The target is the regulatory protein RecX from Xanthomonadales.

Target sequence: MKAEPTSGKPRRSAYAAAVALLAMREHSRMELEQKLGQRDYPADEIHQALDAMLEAGLLSDERAARARIVSGLRRGHGPARIRQSLQQAGLPADSSMTGDDDEAINWIEQARDVAERKFGTDAPVDYQEWARRARFLQSRGYDTPTIRKALPAVDSSG

Starting minibinder sequence: MSEEERYAEMFEVLFEEMLKLLEEVRREGPSPETEERFRRLVEEFGEDMRQVLERYEEWRREKER

Predicted starting complex, target first:
């Protein structure tokens, strides 16, 4: 087992190190496993600590997933980008997402709000501007059907 | 476990670990190396415990809206 410090001096346990990481933000089990491994804690110490933290409720993949969804929504991210974030943390990304208070997320309304903050509420003056707005929403992780429903039609009267 | 209980448990884990490690350093006897290790442990755990308190305070502010 290669857990001992090089000088034999004491250092915090894997359990306490994981708690310190959770103090900064929620983490998935996979994220903690990777970070503690990078700090050269032995795998058996890591697994024992994380199992105990899961059983005690200190560690929760469900809370980590919700934190990533909430953070993504605040940043204006759409479902594709949030799913990618969940996958990178080893979290399930295949079910419908819910926002605060377990309400289903209205992605059309989210995309509309994001576009209005970036471009204002006025309709695009031509299709070139509409396409620019659409590419912005695509970069945020919104799909084409959602973008078409969220963006105003080109103002043909003007 | 409630969110308050979770934050309290996180604080207690860090606090107890700090005390354990500080006692181990004290048993090694005074030296410039052990004095520096003592200082570093207090500073590192203090920052971590402060972070737990900040998270708790943020949680409370959101619940009081």
């Amino acid at each position: 087992m290669k857990a001992e410090p090089t000088s034999g001096k004491p250092r915090r346990s894997a359990y306490a190190a994981a708690v310190a990481l959770l103090a900064m933000r929620e983490h998935s089990r996979m994220e903690l496993e990777q970070k503690l491994g990078q700090r050269d804690y032995p795998a058996d110490e890591i697994h024992q600590a994380l199992d105990a933290m899961l059983e005690a409720g200190l560690l929760s993949d469900e809370r980590a997933a919700r934190a990533r969804i909430v953070s993504g929504l605040r940043r204006g991210h759409g479902p594709a980008r949030i799913r990618q974030s969940l996958q990178q943390a080893g979290l399930p990304a295949d079910s419908s997402m819910t926002g605060d208070d377990d309400e289903a997320i209205n992605w059309i309304e989210q995309a509309r709000d994001v576009a209005e903050r970036k471009f204002g509420t006025d309709a695009p003056v031509d299709y070139q501007e509409w396409a620019r707005r659409a590419r912005f929403l695509q970069s945020r992780g919104y799909d084409t059907p959602t973008i078409r429903k969220a963006l105003p039609a080109v103002d043909s009267s003007g | 476990m409630s969110e308050e209980e979770r934050y309290a448990e996180m604080f207690e884990v860090l606090f107890e670990e700090m005390l354990k490690l500080l006692e181990e350093v004290r048993r090694e006897g005074p030296s410039p190396e052990t004095e520096e290790r003592f200082r570093r442990l207090v500073e590192e755990f203090g920052e971590d415990m402060r972070q737990v308190l900040e998270r708790y305070e943020e949680w409370r502010r959101e619940k009081e809206r």

All structures and binding outcomes described here were computed rather than measured.

## Design 1: E24Q

E24, in the binder's first helix, lay against P10 in a target loop. The binder carrying E24Q was predicted to fall far short of its parent, the starting sequence. It could not be placed reliably on the target, so no contacts explain the cost of removing this charge.

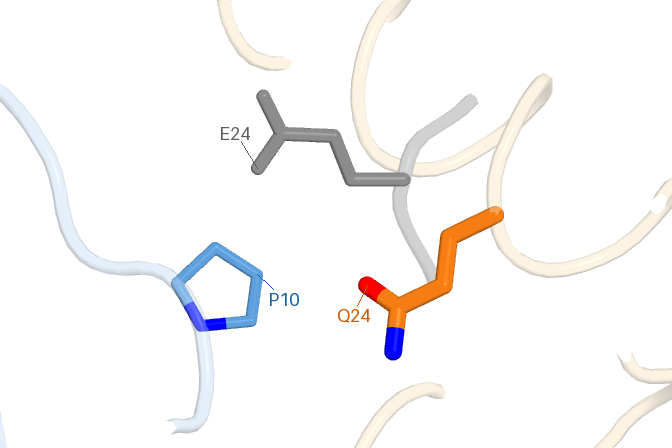
E24Q laid onto the parent's pose near target P10, with the old side chain gray, the new one orange and target residues blue. In every panel, a dashed line is a polar contact in that particular model; some don't hold up in repeat predictions, and the text doesn't count them.

## Design 2: L21Q

L21Q replaced a first-helix leucine that rested against target P10, R11 and R12. The predicted grip tightened, and this design became the parent. Q21 hydrogen-bonded to the backbone of target R11, although the binder lost contacts elsewhere with target K9, P10 and S13. An amide probably suited the loop's polar backbone better than a hydrocarbon did.

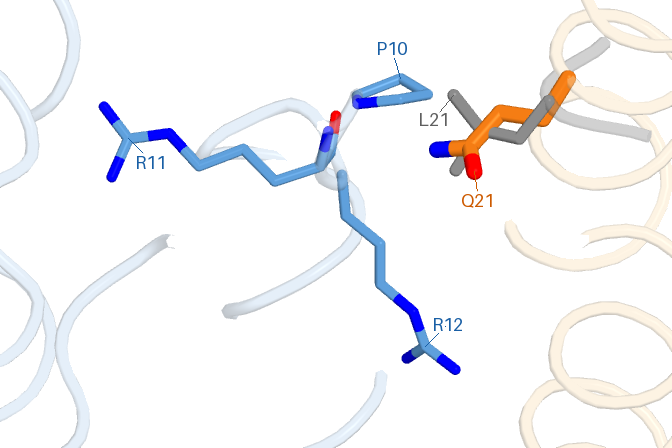
L21Q beside target P10, R11 and R12.

## Design 3: R40E

R40E reversed a second-helix charge that sat near the similarly positive K9 of the target. Computationally, the variant bound comparably to the parent, which was retained. E40 formed a salt bridge with target K9, but competition from water may have limited its value.

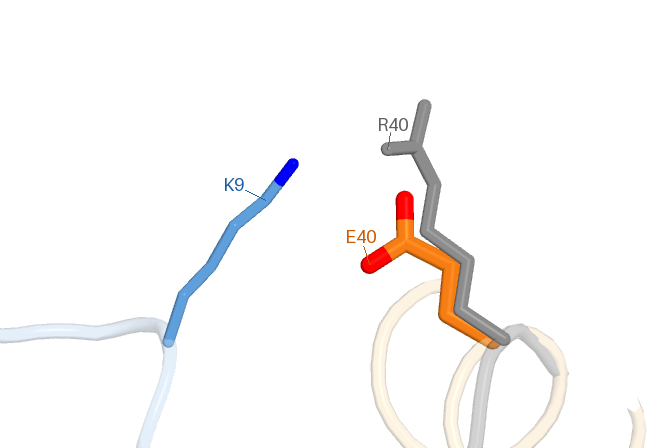
R40E beside target K9.

## Design 4: Q51H

Q51, in the binder's second helix, leaned on target A23 and M24. The model suggested that Q51H left affinity where it was, and the replacement was not kept. Histidine covered the same residues, apparently serving as well as glutamine, while binder M10 lost touch with target A23, and binder F45 with target R12.

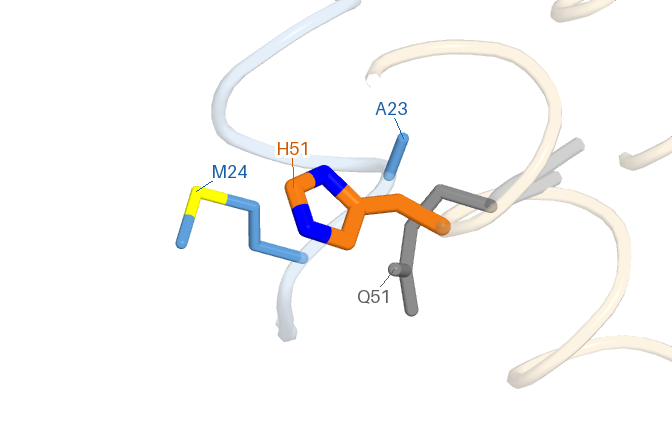
Q51H beside target A23 and M24.

## Design 5: R55A

R55A shortened a second-helix arginine that hydrogen-bonded to the backbone of target L22, lay along A23 and R25, and formed a salt bridge with E26. Predicted affinity decreased, so the parent stayed. Alanine only grazed target A23, and probably lacked both the reach and the charge this site favored.

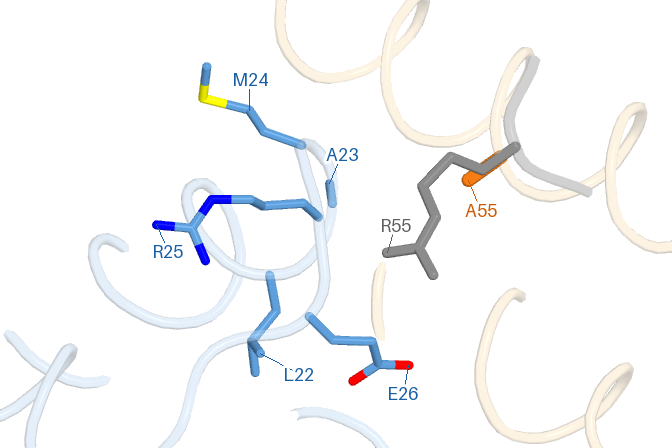
R55A beside target L22 through E26.

## Design 6: E44W

E44, in the binder's second helix, made only glancing contact with target R12. The binder carrying E44W matched the parent in predicted binding and was set aside. The indole spread over target P10, R11 and R12, while binder R37 lost its contact with that proline. The gain and loss may have offset each other.

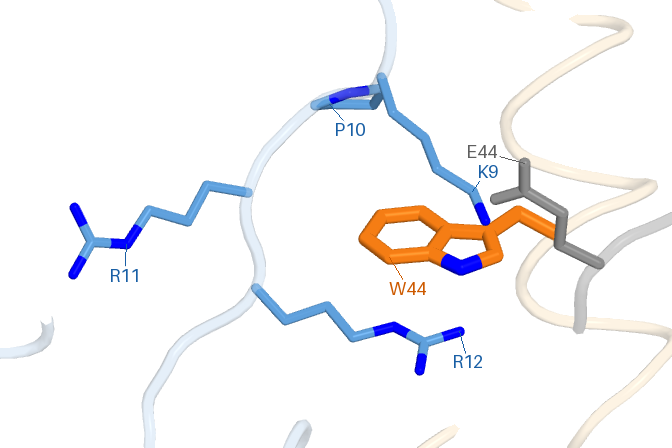
E44W beside target K9 through R12.

## Design 7: R6W/M10L/R37W

In the binder's first helix, R6 paired with target E26 and lay against L58 and the like-charged R63, while M10 covered target V19, L22 and A23. In the second, R37 touched target P10. With R6W/M10L/R37W, the modelled grip loosened, and the parent was retained.

W6 kept the packing and hydrogen-bonded to the backbone of target L58, but gave up the salt bridge. L10 reached only target V19, and W37 met target K9 and P10. Reduced coverage of the hydrophobic patch was a plausible cause, although no replacement was tested alone.

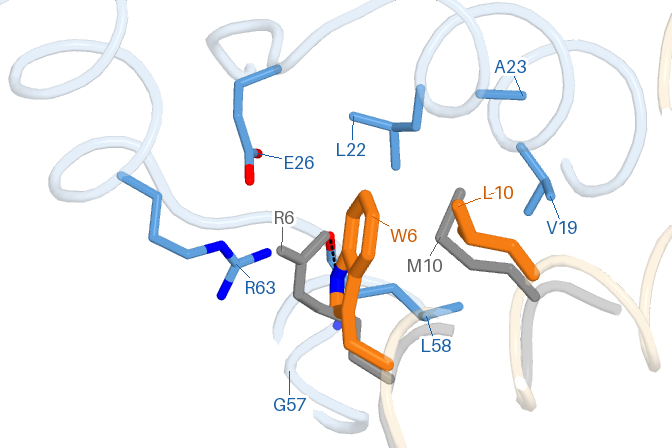
R6W and M10L near target V19, L22, A23, E26, L58 and R63.

## Design 8: E43R/F45Y/E54R

Of these second-helix positions, only F45 steadily touched the target, at R12. Computationally, the binder carrying E43R/F45Y/E54R bound much like the parent and was not adopted. Y45 stayed against target R12 and added a hydrogen bond to it, while neither new arginine found a lasting partner. The preserved aromatic ring may have mattered more than the added hydroxyl.

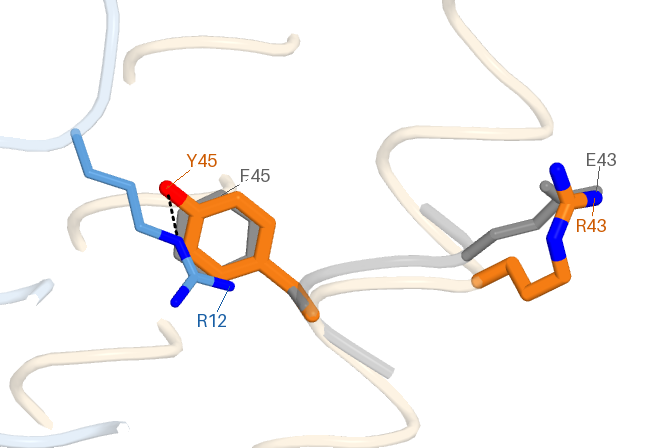
F45Y and E43R with target R12.

## Design 9: M1P/R55Q/E62V

At the binder's N-terminus, M1 brushed target A56 and L58. In the second helix, R55 engaged target L22, A23, R25 and E26, whereas E62 had no steady partner. The model suggested that M1P/R55Q/E62V lowered affinity, and the parent stayed.

P1 and V62 made no lasting contact. Q55 hydrogen-bonded to the backbone of target L22 and A23 but lost R25 and the E26 salt bridge. Together with R55A, this hinted that arginine's length and charge mattered, though the other replacements may have contributed.

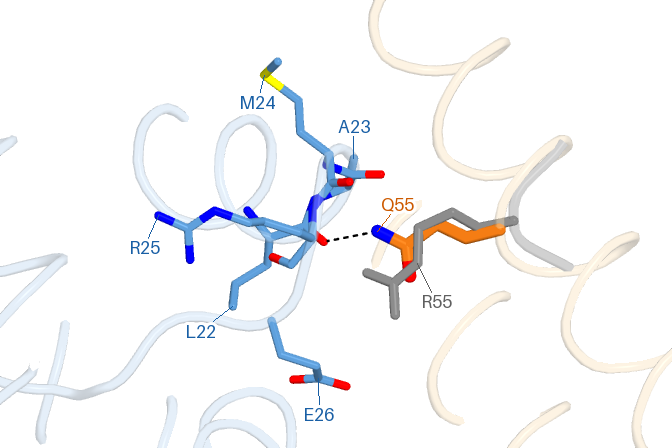
R55Q beside target L22 through E26.

## Design 10: V52W

V52W enlarged a second-helix residue that scarcely reached target A23. Predicted affinity matched that of the parent, which was kept. W52 settled against target A23, but binder M10 and Q51 lost their contacts with it. Amid other rearrangements, the larger ring seemed to redistribute packing without improving it.

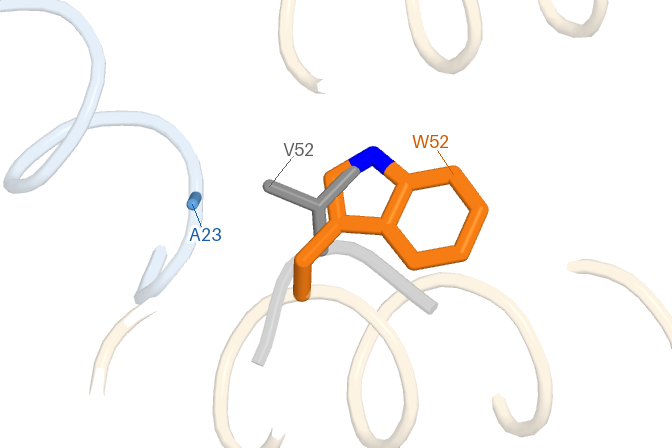
V52W beside target A23.

## Design 11: E9W

E9, in the binder's first helix, rested on L58 in a target loop. The binder carrying E9W was predicted to underperform the parent by a wide margin and was dropped. W9 met target A56 instead. The bulky ring may not have fitted against target L58, although loss of the negative charge could also have mattered.

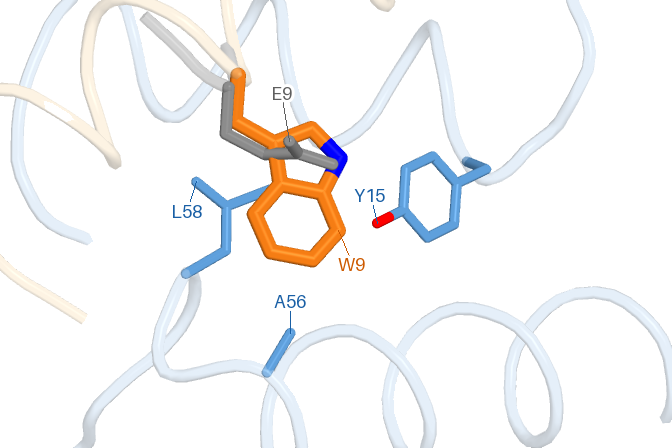
E9W near target Y15, A56 and L58.

## Design 12: M10Y/R37Y/F45Q

Binder M10 covered target V19, L22 and A23, while binder R37 and F45 touched target P10 and R12, respectively. With M10Y/R37Y/F45Q, the predicted grip loosened greatly, leaving the parent in place. No dependable bound arrangement emerged. Crowding at position 10 or loss of the ring at 45 could have been responsible, but their effects could not be separated.

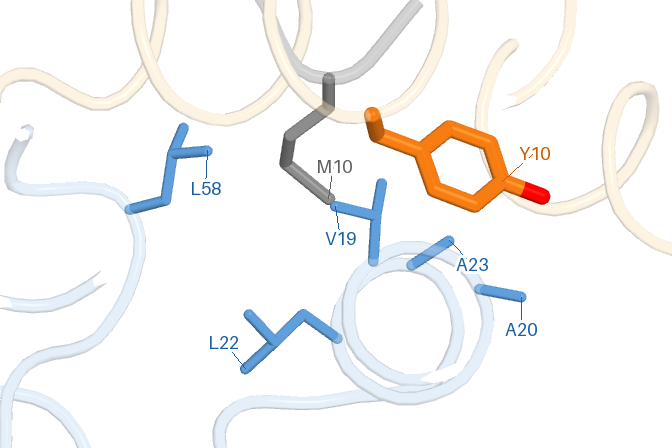
M10Y laid onto the parent's pose near target V19, A20, L22, A23 and L58.

## Design 13: E28Q/R37W/L41I

Neither E28 in the binder's first helix nor L41 in its second had a steady target contact, while binder R37 touched target P10. Computationally, E28Q/R37W/L41I bound favorably compared with the parent. It became the new parent, carrying L21Q as well.

Q28 hydrogen-bonded to the backbone of target G8, and W37 lay over target G8 and K9. Binder I41, Q21, E24 and V25 gathered around target P10. Closer enclosure of this loop probably explained the gain, but the credit belonged to the set, and R37W had also appeared in a design predicted to bind less well.

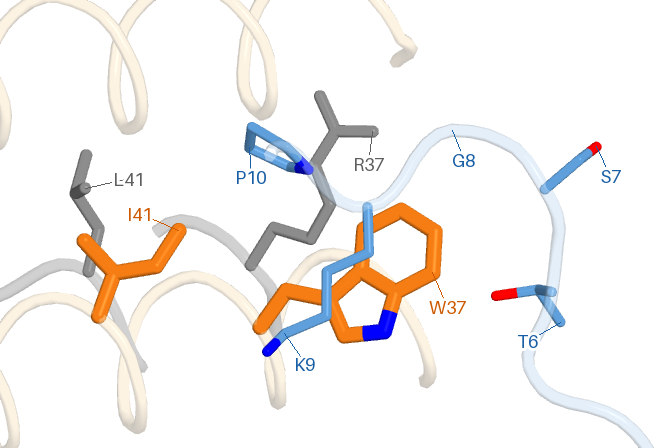
R37W and L41I beside target T6 through P10.

## Design 14: E3D

E3, early in the binder's first helix, just grazed target R63. The model suggested that E3D left affinity unchanged, and it was not carried forward. The shorter aspartate had no steady contact, implying that the original one contributed little.

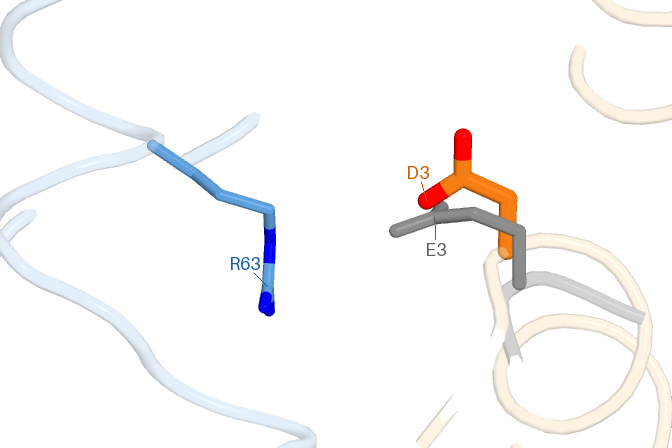
E3D with target R63.

## Design 15: F45N

F45N exchanged the second-helix ring lying against target R12 for a small amide. Predicted affinity fell sharply, and the parent was retained. The variant had no reliable position on the target. Since designs 4 and 10 had lost the same ring contact without penalty, phenylalanine may also have supported the packing of the binder's own helices.

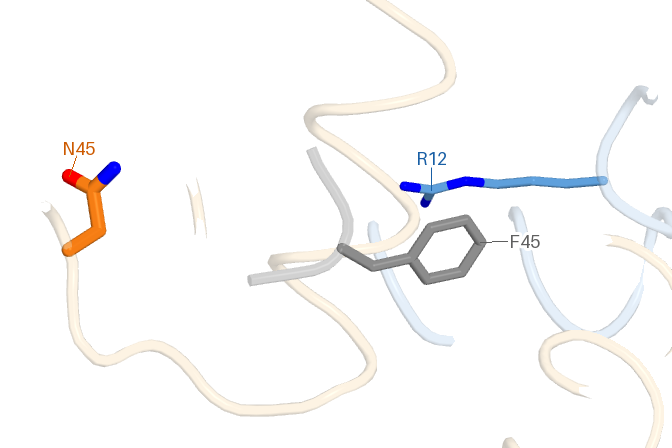
F45N laid onto the parent's pose near target R12.

## Design 16: V13I

V13, in the binder's first helix, sat against Y15, A16 and V19 on a target helix. The binder carrying V13I was predicted to equal the parent and was not kept. Isoleucine retained target Y15 and V19 but lost A16, suggesting that the site tolerated an extra carbon without rewarding it.

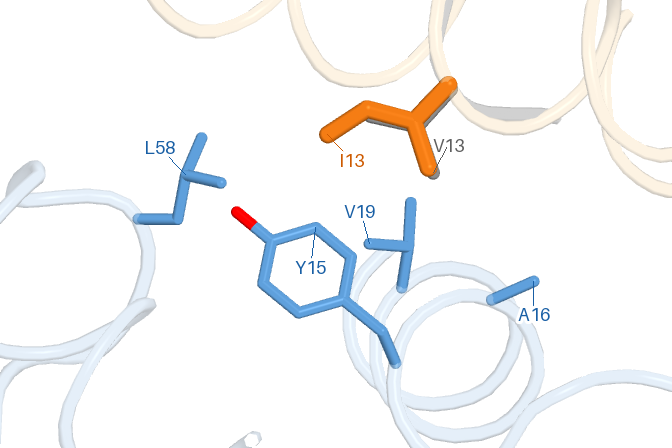
V13I near target Y15, A16, V19 and L58.

## Design 17: R6Y/E17D/Q51N

Binder R6 engaged target E26, L58 and R63. Farther along the first helix, E17 touched target R12 and A16 and hydrogen-bonded to the S13 backbone, while second-helix Q51 met target A23 and M24. With R6Y/E17D/Q51N, the predicted grip neither tightened nor loosened, and the parent stayed.

Y6 traded the salt bridge with target E26 for a hydrogen bond to the backbone of target L58. D17 and N51 preserved their predecessors' contacts, and D17 added a salt bridge with target R12. The replacements may have been individually neutral or may have compensated for one another.

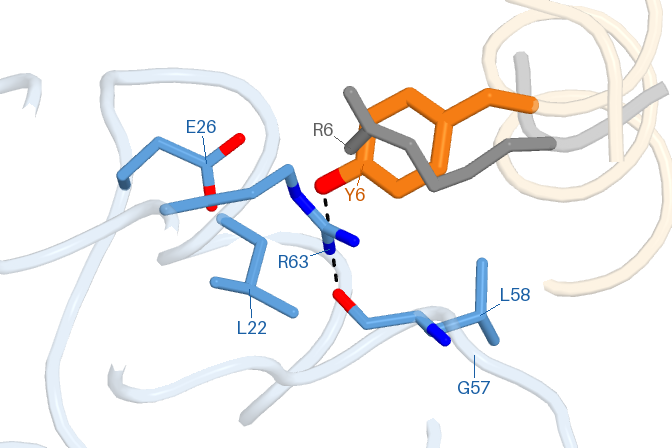
R6Y near target L22, E26, G57, L58 and R63.

## Design 18: M10E

M10E put a charge where the binder's first helix met target V19, L22 and A23. Computationally, the variant bound far less favorably than the parent and was discarded. The binder shifted, E10 found no steady partner, and contacts with target A16 and R12 were lost elsewhere on the helix. The likely cause was the cost of burying a carboxylate against a nonpolar surface.

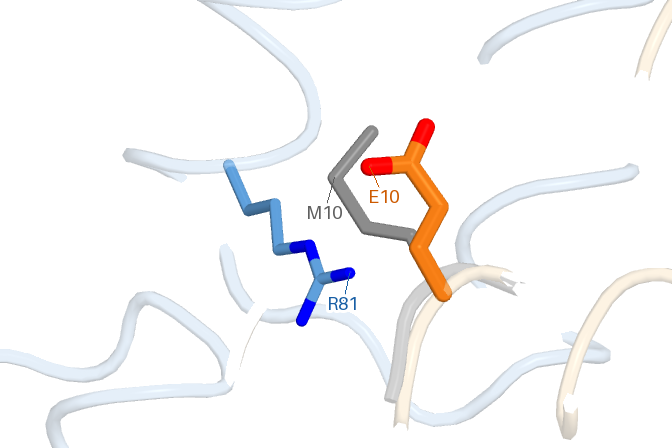
M10E with target R81, the parent binder laid onto the new pose.

## Design 19: E58K

E58, late in the binder's second helix, had no lasting contact with the target. The model suggested that E58K left affinity at the level of the parent, which was retained. Lysine found no steady partner either, so the position probably lay outside the working interface.

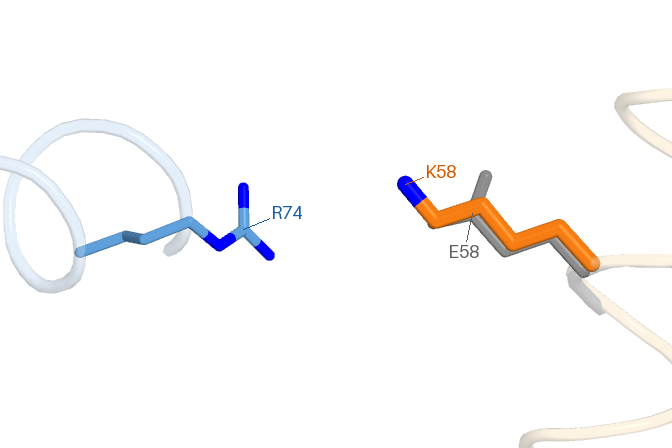
E58K with target R74.

## What the predictions favored

The best design overall was design 13, carrying L21Q/E28Q/R37W/L41I. It was predicted to bind better than the starting sequence, with a confidently modelled interface.

Final sequence: MSEEERYAEMFEVLFEEMLKQLEEVRRQGPSPETEEWFRRIVEEFGEDMRQVLERYEEWRREKER

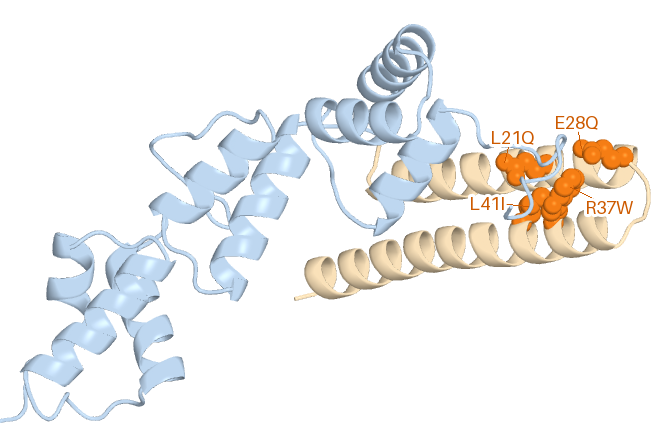
The whole final complex, with the target pale blue, the binder pale orange and side chains that differ from the start as orange spheres.

Against the target helix running through Y15, V19 and A23, the predictions favored a nonpolar binder face built from M10, V13 and L14. Isoleucine was tolerated at 13, but every design that replaced M10 fared worse. Beside this patch, binder position 55 favored arginine, which reached both the backbone of target L22 and the charge of target E26.

The target loop from G8 to R12 suited a mixture of amides and nonpolar packing: glutamine at binder position 21, with Q28, W37 and I41 as a group. Binder E17 and D48 supplied polar contacts to target S13 and R12, respectively, and binder position 45 favored an aromatic ring.

The predictions argued most strongly against a carboxylate at binder position 10, a small amide at 45, tryptophan at 9 and glutamine at 24. Extra bulk at 44 or 52 and charge reversals at 40 or 58 brought no predicted benefit.